User: The target is a pentapeptide repeat-containing protein from Clostridium.

Target sequence: MSGVKEELKYIENAIYNKKVADNVNLVGAEVTFRDFSTLMIDRLNAESANFKASIFDEASFNDCSFENTNFQSCSLKCIHAVDSNFKNTNFKDANLKGGKIFISFGTKACFDDADLSGVQLDDFSLIEASFKNASLINVNVVDSNFQKADFQGANFFNASFNEVDFCGANLIGVNLEGATFKNCNFEEVIIEPERRKILDK

Starting nanobody, numbered sequentially: EVQLVESGGGLVQPGGSLRLSCAASGGTFVFDSVGWFRQAPGKEREFVAAIFVRRGFTAYADSVKGRFTISADNSKNTAYLQMNSLKPEDTAVYYCAKSSGIGKEDWGQGTLVTVSS

Modelled complex:
């Protein structure tokens, strides 16, 4: 991709000067094992970009597209994402601890084996997303959609869900200790029959 | 003008171990990230491991987790890849790479690792 080096230079300069980068094109870019910590960026198009093994700690994203983007094994601690597209985004093995994602969508995003401890999600559509063996310890989820999402083996210890749609979601093997659910939809949820009562409180 | 030289490759039997080294010369190494990549004949170059020395962050490809360990010694301007429990599918030319800032990469010329009985 011609121009990727120029875009990365612009981003590097924005980080150094503590400025918001704007309107950046990294479509299909190969940008592995890089440190983007504290990046503030509006209107990044990173569709199909490969950021594997990179650091985005404390980054801020507004109106960005990460469709088909690879964040596998990335550190994304304490990110703040708003109005952003995570469709088919790969967060396998990623560390998102303490992050905040608002007003966003991530149909079929993959969070398998990811650490989402302490994450806040508000108005986040994650239809058919995968969270196999993910840590959702102490998450706070409000007004969000997990229809048909796969949480097999995930950890919901002390998680809080309010106004969340779990219709058709797979909750087999999920640790529900301390989890609270208020005004959630569990229609067609897949769970061990003896544990279904936990969700009816 | 940074030059990276890999060493430590060779022939080893399945289940064996090798330690690869990547020495940097002609520039600074201290505040950068270092990655190891590999390329088997007829395949694309693939990520193996990375270390961000100042942050203490490491990352590994799924295929090598638990078997390979990346480390660095900044006083010697050298990064290492300890490869244990080697398998025939680990056979490849191994490259180290150094990222200086976000947009600059330097690559070594590679060292061949062959895992064969």
């Amino acid at each position: 991709m011609s121009g990727v080096k120029e875009e990365l230079k612009y981003i590097e300069n924005a980080i150094y000067n503590k400025k918001v980068a704007d309107n950046v094109n990294l479509v299909g870019a190969e940008v592995t094992f890089r440190d983007f910590s504290t990046l503030m960026i509006d209107r990044l198009n990173a569709e199909s970009a490969n950021f594997k093994a990179s650091i985005f700690d404390e980054a801020s994203f507004n109106d960005c597209s990460f469709e088909n983007t690879n964040f596998q094994s990335c550190s994304l601690k304490c990110i703040h994402a708003v109005d952003s597209n995570f469709k088919n985004t790969n967060f396998k093995d990623a560390n998102l601890k303490g992050g905040k994602i608002f007003i966003s969508f991530g149909t079929k995003a993959c969070f398998d084996d990811a650490d989402l401890s302490g994450v806040q999600l508000d108005d986040f559509s994650l239809i058919e997303a995968s969270f196999k063996n993910a840590s959702l310890i102490n998450v706070n989820v409000v007004d969000s959609n997990f229809q048909k999402a796969d949480f097999q083996g995930a950890n919901f210890f002390n998680a809080s869900f309010n106004e969340v749609d779990f219709c058709g979601a797979n909750l087999i093997g999920v640790n529900l200790e301390g989890a609270t659910f208020k005004n959630c939809n569990f229609e067609e949820v897949i769970i061990e029959p003896e544990r279904r009562k936990i969700l009816d409180k | 003008e940074v030059q990276l030289v890999e060493s430590g490759g060779g022939l080893v039997q399945p289940g064996g171990s090798l330690r690869l080294s990547c020495a940097a010369s002609g520039g600074t190494f201290v505040f950068d990230s270092v990655g190891w990549f590999r390329q088997a004949p007829g395949k694309e170059r693939e990520f193996v491991a990375a270390i961000f020395v100042r942050r203490g962050f490491t990352a590994y490809a799924d295929s090598v987790k638990g078997r390979f360990t990346i480390s660095a010694d900044n006083s010697k301007n050298t990064a290492y890849l300890q490869m244990n429990s080697l398998k025939p599918e680990d056979t490849a030319v191994y490259y180290c790479a150094k990222s200086s800032g976000i947009g600059k990469e330097d690559w070594g010329q590679g060292t061949l690792v062959t895992v064969s009985s």

Expert: Every structure and effect on binding described here is a model's prediction, not a laboratory measurement.

User: The first variant combines p.Ser33Gly, p.Phe52Leu, p.Val53Pro and p.Ser99Ala in the nanobody. Ser33 hydrogen-bonds to the backbone of target Phe33, and Ser99 packs against that residue. Phe52 covers target Phe33, Arg34, Asp35 and Ile55, while Val53 has no steady contact. What happens?

Expert: It is far inferior to the starting sequence by the score, and the model cannot place it reliably. No single mutation of the four can be blamed yet.

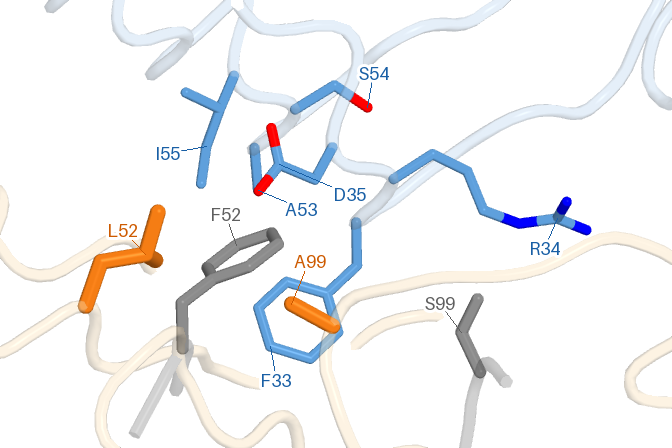
Nanobody p.Phe52Leu and p.Ser99Ala near target Phe33, Arg34 and Ile55, with old side chains gray, new ones orange and target residues blue. Throughout, dashed lines are the polar contacts of just the one model drawn; the description keeps to bonds found in a majority of the models.

User: What about p.Ile102Leu in CDR3? Ile102 rests against target Leu8, Glu12 and Phe36, and its backbone hydrogen-bonds to target Arg34.

Expert: This variant is superior by the score and becomes the parent sequence. Leu102 keeps those contacts and adds target Ile11. Leucine branches farther from the backbone, which probably helps it reach this hydrophobic patch on the helix.

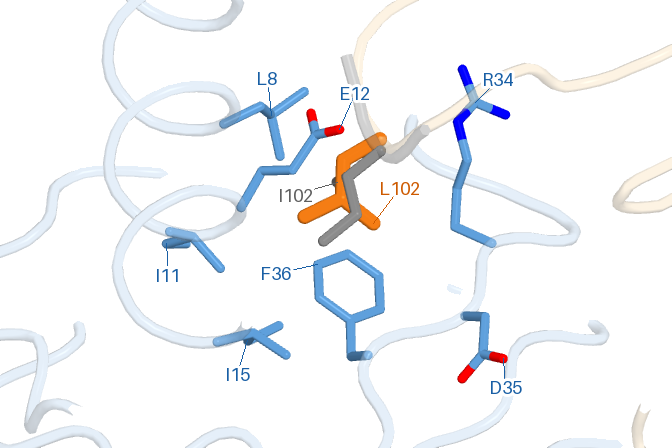
p.Ile102Leu beside target Leu8, Ile11, Glu12 and Phe36.

User: Next come p.Ala50Met, p.Phe52Trp, p.Ala97Val and p.Leu102Thr. Ala50 grazes target Phe33 and Ala53, Ala97 packs against target Phe33, and Phe52 and Leu102 sit as described.

Expert: By the score, the combination is far inferior, so the parent sequence stays. No dependable pose emerges. Three larger side chains may crowd target Phe33, and threonine offers the helix less hydrophobic surface, but these effects cannot be separated.

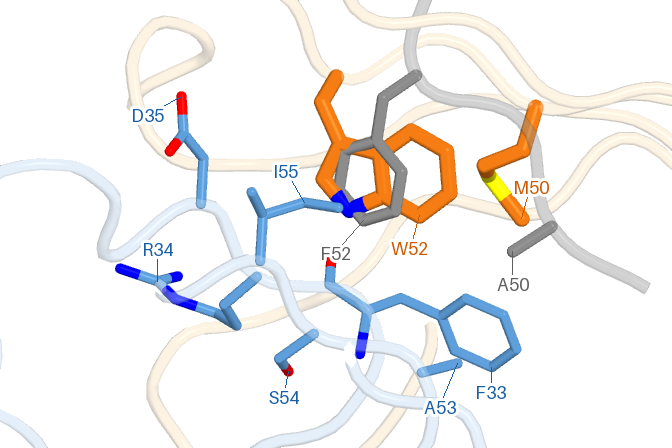
p.Phe52Trp and p.Ala50Met near target Phe33, Ala53 and Ile55.

User: And p.Ser33Tyr, p.Gly35Ala, p.Phe57Tyr and p.Leu102Trp? Ser33 bonds to target Phe33, which Gly35 only brushes. Phe57 lies on target Ile55 and Ser75, and Leu102 on the helix.

Expert: This set is far inferior by the score and is dropped. Its position on the target is uncertain. Every replacement adds bulk, so crowding is plausible, though where is unclear.

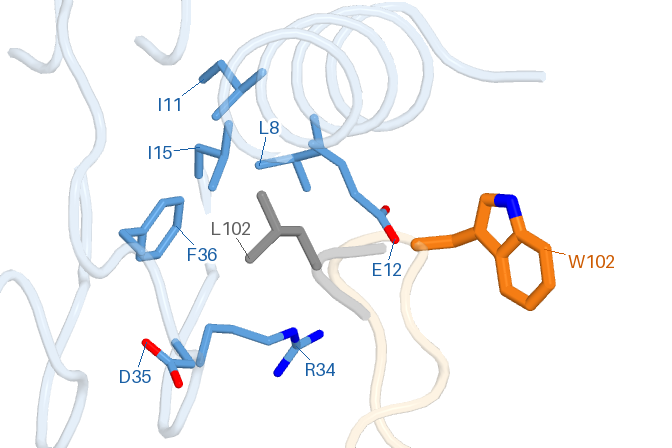
p.Leu102Trp, laid onto the parent sequence's pose, near target Leu8, Ile11, Glu12 and Phe36.

User: How does p.Ser33Gly fare alone? This CDR1 serine hydrogen-bonds to the backbone of target Phe33.

Expert: It is superior by the score and joins the parent sequence. Gly33 hardly touches target Phe33, while nanobody Phe57 gains contact with target Ala53. The serine's bond is evidently dispensable, and removing the side chain may let the surfaces settle together.

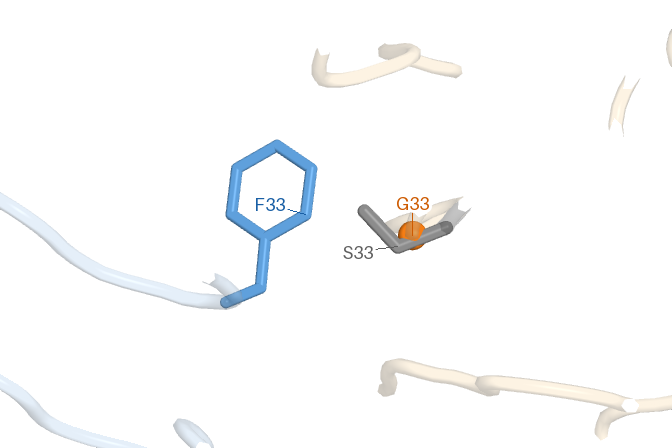
p.Ser33Gly next to target Phe33.

User: Now p.Ser99Ala in CDR3. In the current parent sequence, Ser99 hydrogen-bonds to the backbone of target Phe33 and packs against both it and target Arg34.

Expert: The two are about level by the score, so serine stays. Ala99 keeps the packing without the bond. The backbone of nanobody Gly101 gains a hydrogen bond to target Arg34, and Phe57 leaves target Ala53. These gains and losses may cancel.

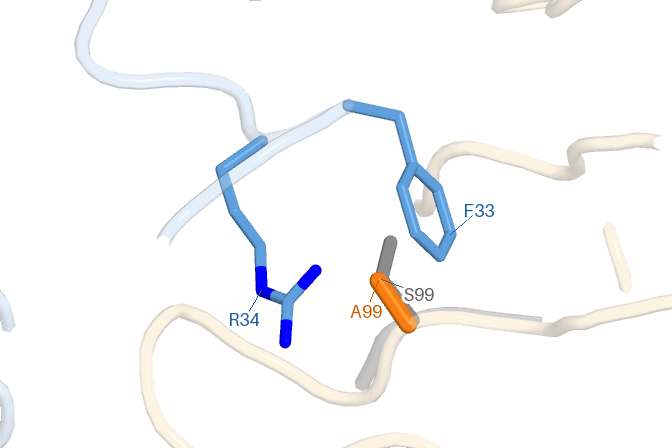
p.Ser99Ala beside target Phe33 and Arg34.

User: What of p.Gly33Ser, p.Ser99Ile, p.Gly101Phe and p.Glu105Tyr? Gly33 skims target Phe33, Ser99 bonds to it, Gly101 skims target Glu12 and Arg34, and Glu105 forms a salt bridge with that arginine.

Expert: The variant is far inferior by the score and is discarded. Ser33 regains its bond, Ile99 packs only against target Phe33, and Tyr105 cannot form the salt bridge. Phe101 spreads over target Leu8, Ile11, Glu12, Arg34 and Phe36, while nanobody Leu102 loses Ile11 and Glu12. The new ring may displace the leucine, although any of the mutations could contribute.

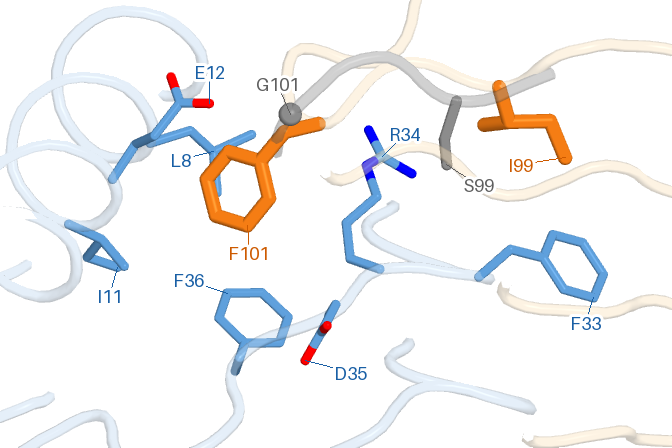
p.Gly101Phe and p.Ser99Ile among target Ile11, Glu12, Phe33 and Arg34.

User: Suppose the only mutation is p.Ser99Asp, replacing the serine that sits against target Phe33 and Arg34.

Expert: Aspartate is far inferior by the score, with no trustworthy pose, and is rejected. Despite the nearby arginine, a larger, charged group is probably hard to bury beside the target's aromatic ring.

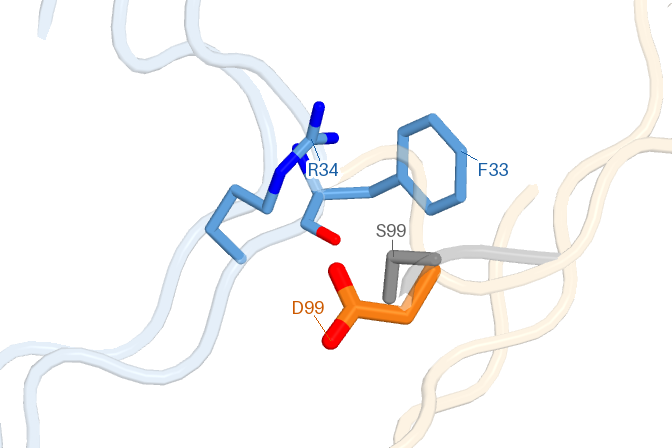
p.Ser99Asp, laid onto the parent sequence's pose, beside target Phe33 and Arg34.

User: Does p.Phe31Tyr matter? Phe31, in CDR1, makes no consistent contact with the target.

Expert: It is comparable by the score, and the parent sequence keeps phenylalanine. Tyr31 also stays clear of the target, so its hydroxyl presumably finds no partner there.

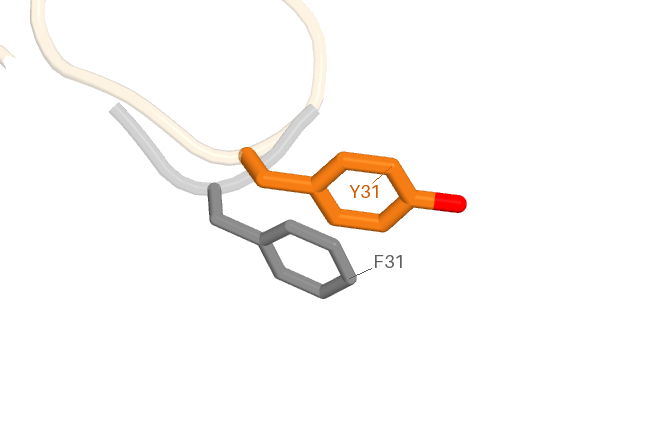
p.Phe31Tyr, with no target residue close enough to draw.

User: And p.Val53Pro by itself? This CDR2 valine also lacks a steady contact.

Expert: The score is essentially unchanged, so valine remains. Pro53 forms no lasting contact either, and the loop appears to tolerate its more rigid backbone.

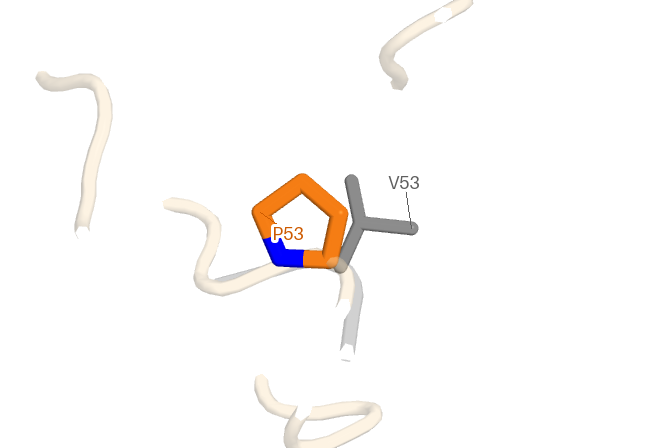
p.Val53Pro, with no target residue within drawing range.

User: Consider p.Asp32Tyr, p.Ser99Gly, p.Gly103Ser and p.Glu105Asp. Asp32 has no stable contact, Ser99 bonds to target Phe33, Gly103 brushes target Lys5, Leu8 and Arg34, and Glu105 pairs with that arginine.

Expert: Together they are far inferior by the score and are not kept. The model finds no convincing arrangement. Glycine might loosen CDR3, and the shorter aspartate might miss the arginine, but neither idea is tested separately.

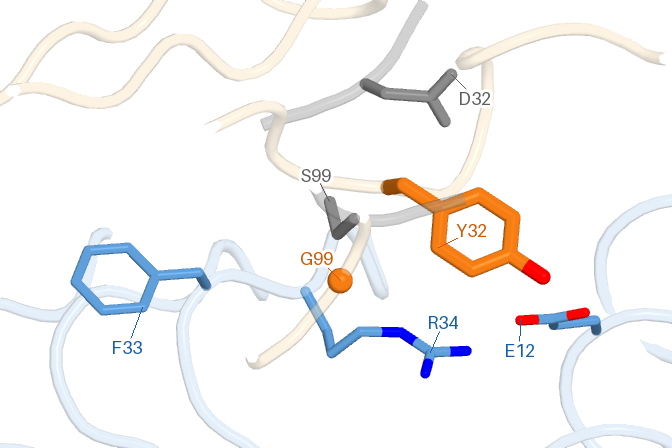
p.Ser99Gly and p.Asp32Tyr near target Glu12, Phe33 and Arg34.

User: What does p.Phe52Leu do alone? This CDR2 ring covers target Phe33, Arg34, Asp35 and Ile55.

Expert: Leucine is far inferior by the score, so phenylalanine stays. The complex has no reliable pose, suggesting that this spot needs the ring's particular size and shape as well as its hydrophobicity. This mutation could account for the first variant's result.

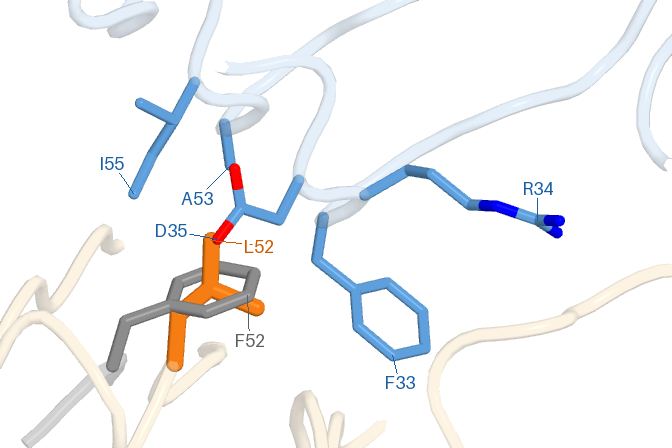
p.Phe52Leu near target Phe33, Arg34, Asp35 and Ile55.

User: Next is p.Gly101Thr, at the CDR3 glycine that lightly touches target Glu12 and Arg34.

Expert: By the score it is far inferior, and glycine is retained. Thr101 packs against target Glu12 and Phe36 and hydrogen-bonds to Arg34 and the Asp35 backbone. However, nanobody Phe52 loses target Arg34 and Asp35, and Ser99 loses Arg34. A side chain here seems to gain contacts at its neighbours' expense.

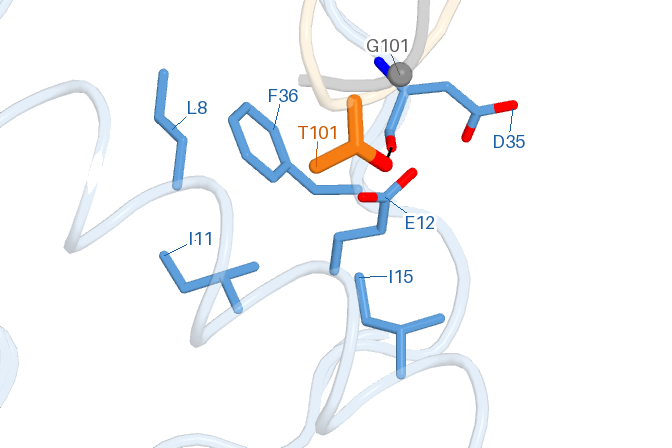
p.Gly101Thr beside target Glu12, Asp35 and Phe36.

User: How about p.Val34Tyr, p.Phe52Met, p.Lys98Met and p.Glu105Val? Val34 and Lys98 only graze target Phe33, Phe52 covers its usual patch, and Glu105 pairs with target Arg34.

Expert: This variant is inferior by the score and is set aside. Tyr34 and Met98 still only graze target Phe33. Met52 keeps the patch except for target Asp35, Val105 loses the salt bridge, and nanobody Asp32 approaches the similarly charged Asp35. Poorer packing and charge pairing may share the cost.

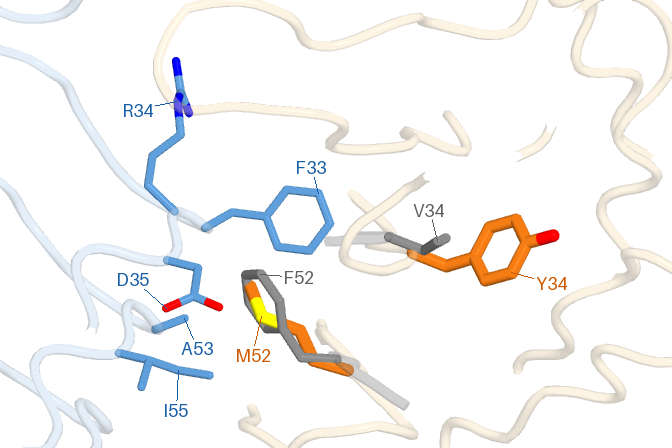
p.Phe52Met and p.Val34Tyr near target Phe33, Arg34, Asp35 and Ile55.

User: Take p.Phe29Ile, p.Val30Ser, p.Val53Pro and p.Ser99Ala together. The first three old residues have no steady contacts, while Ser99 bonds to target Phe33 and packs against it and Arg34.

Expert: The combination is superior by the score and becomes the parent sequence. Ile29, Ser30 and Pro53 stay off the target, Ala99 keeps the packing, and nanobody Phe57 loses target Ala53. The contacts do not explain the gain. Since p.Val53Pro and p.Ser99Ala are each neutral alone, the CDR1 mutations or a joint effect may be responsible.

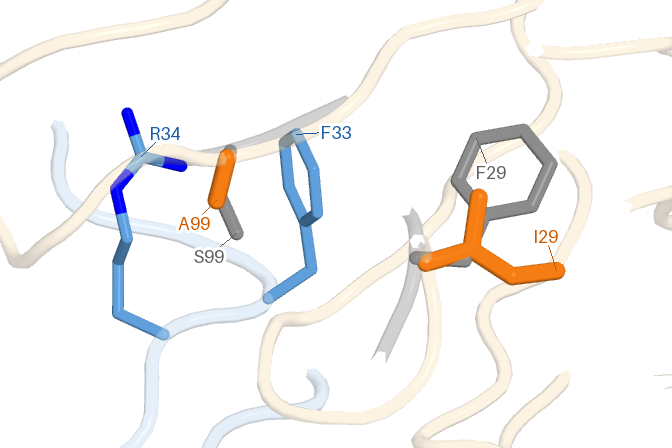
p.Ser99Ala and p.Phe29Ile, with target Phe33 and Arg34.

User: What about p.Phe52Trp alone, replacing the ring over target Phe33, Arg34, Asp35 and Ile55?

Expert: Tryptophan is far inferior by the score and is not adopted. It touches the same residues, so the contacts give no explanation. The larger ring may simply fit less well.

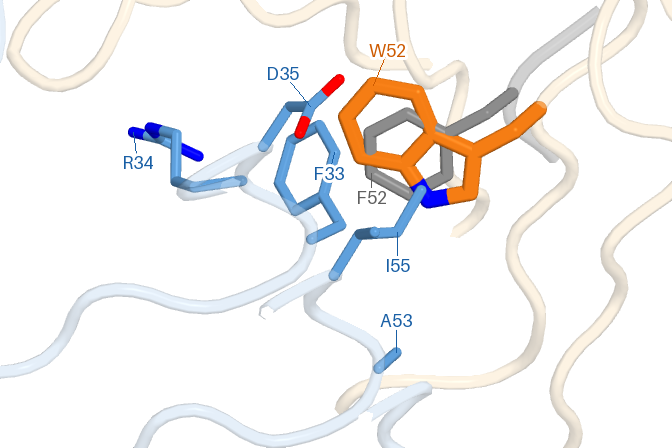
p.Phe52Trp beside target Phe33, Arg34, Asp35 and Ile55.

User: And p.Ala99Ile? Ala99 nestles against target Phe33 and Arg34.

Expert: It is far inferior by the score, and alanine stays. The model cannot settle on a pose. As with aspartate, the space probably cannot comfortably hold a larger side chain.

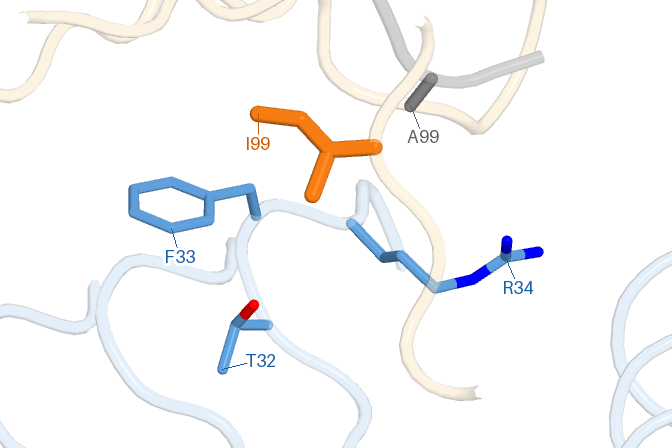
p.Ala99Ile near target Thr32, Phe33 and Arg34.

User: Which design is best overall, and what does this target want?

Expert: The best carries p.Phe29Ile, p.Val30Ser, p.Ser33Gly, p.Val53Pro, p.Ser99Ala and p.Ile102Leu. It is far superior to the start by the score, with a confidently predicted interface.

Final sequence: EVQLVESGGGLVQPGGSLRLSCAASGGTISFDGVGWFRQAPGKEREFVAAIFPRRGFTAYADSVKGRFTISADNSKNTAYLQMNSLKPEDTAVYYCAKASGLGKEDWGQGTLVTVSS

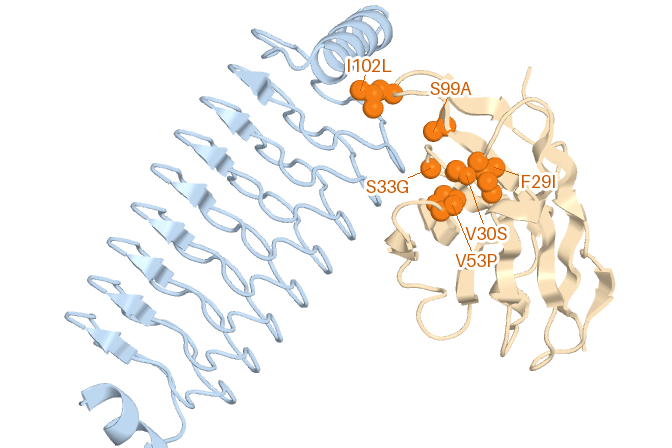
The final complex, with the target pale blue, the nanobody pale orange and side chains that differ from the start as orange spheres.

The predictions favor a close fit around target Phe33 and Arg34: phenylalanine at nanobody position 52, glycine at 33 and 101, and alanine or serine at 99. Nanobody Phe37 and Ala97 also pack against that target ring. At 102, leucine is favored for the patch formed by target Leu8, Ile11, Glu12 and Phe36.

Around this core, the model pairs nanobody Glu105 with target Arg34, Arg55 with target Asp35, and Lys65 with target Asp93. Nanobody Phe47 lies on target Lys52 and Ala53, and Phe57 on target Ile55, Cys74 and Ser75. None of these nanobody residues is mutated alone, so their individual worth is uncertain.

The predictions argue against leucine or tryptophan at 52, aspartate or isoleucine at 99, and threonine at 101. They favor keeping the tight positions small, even when a larger side chain would add contacts of its own.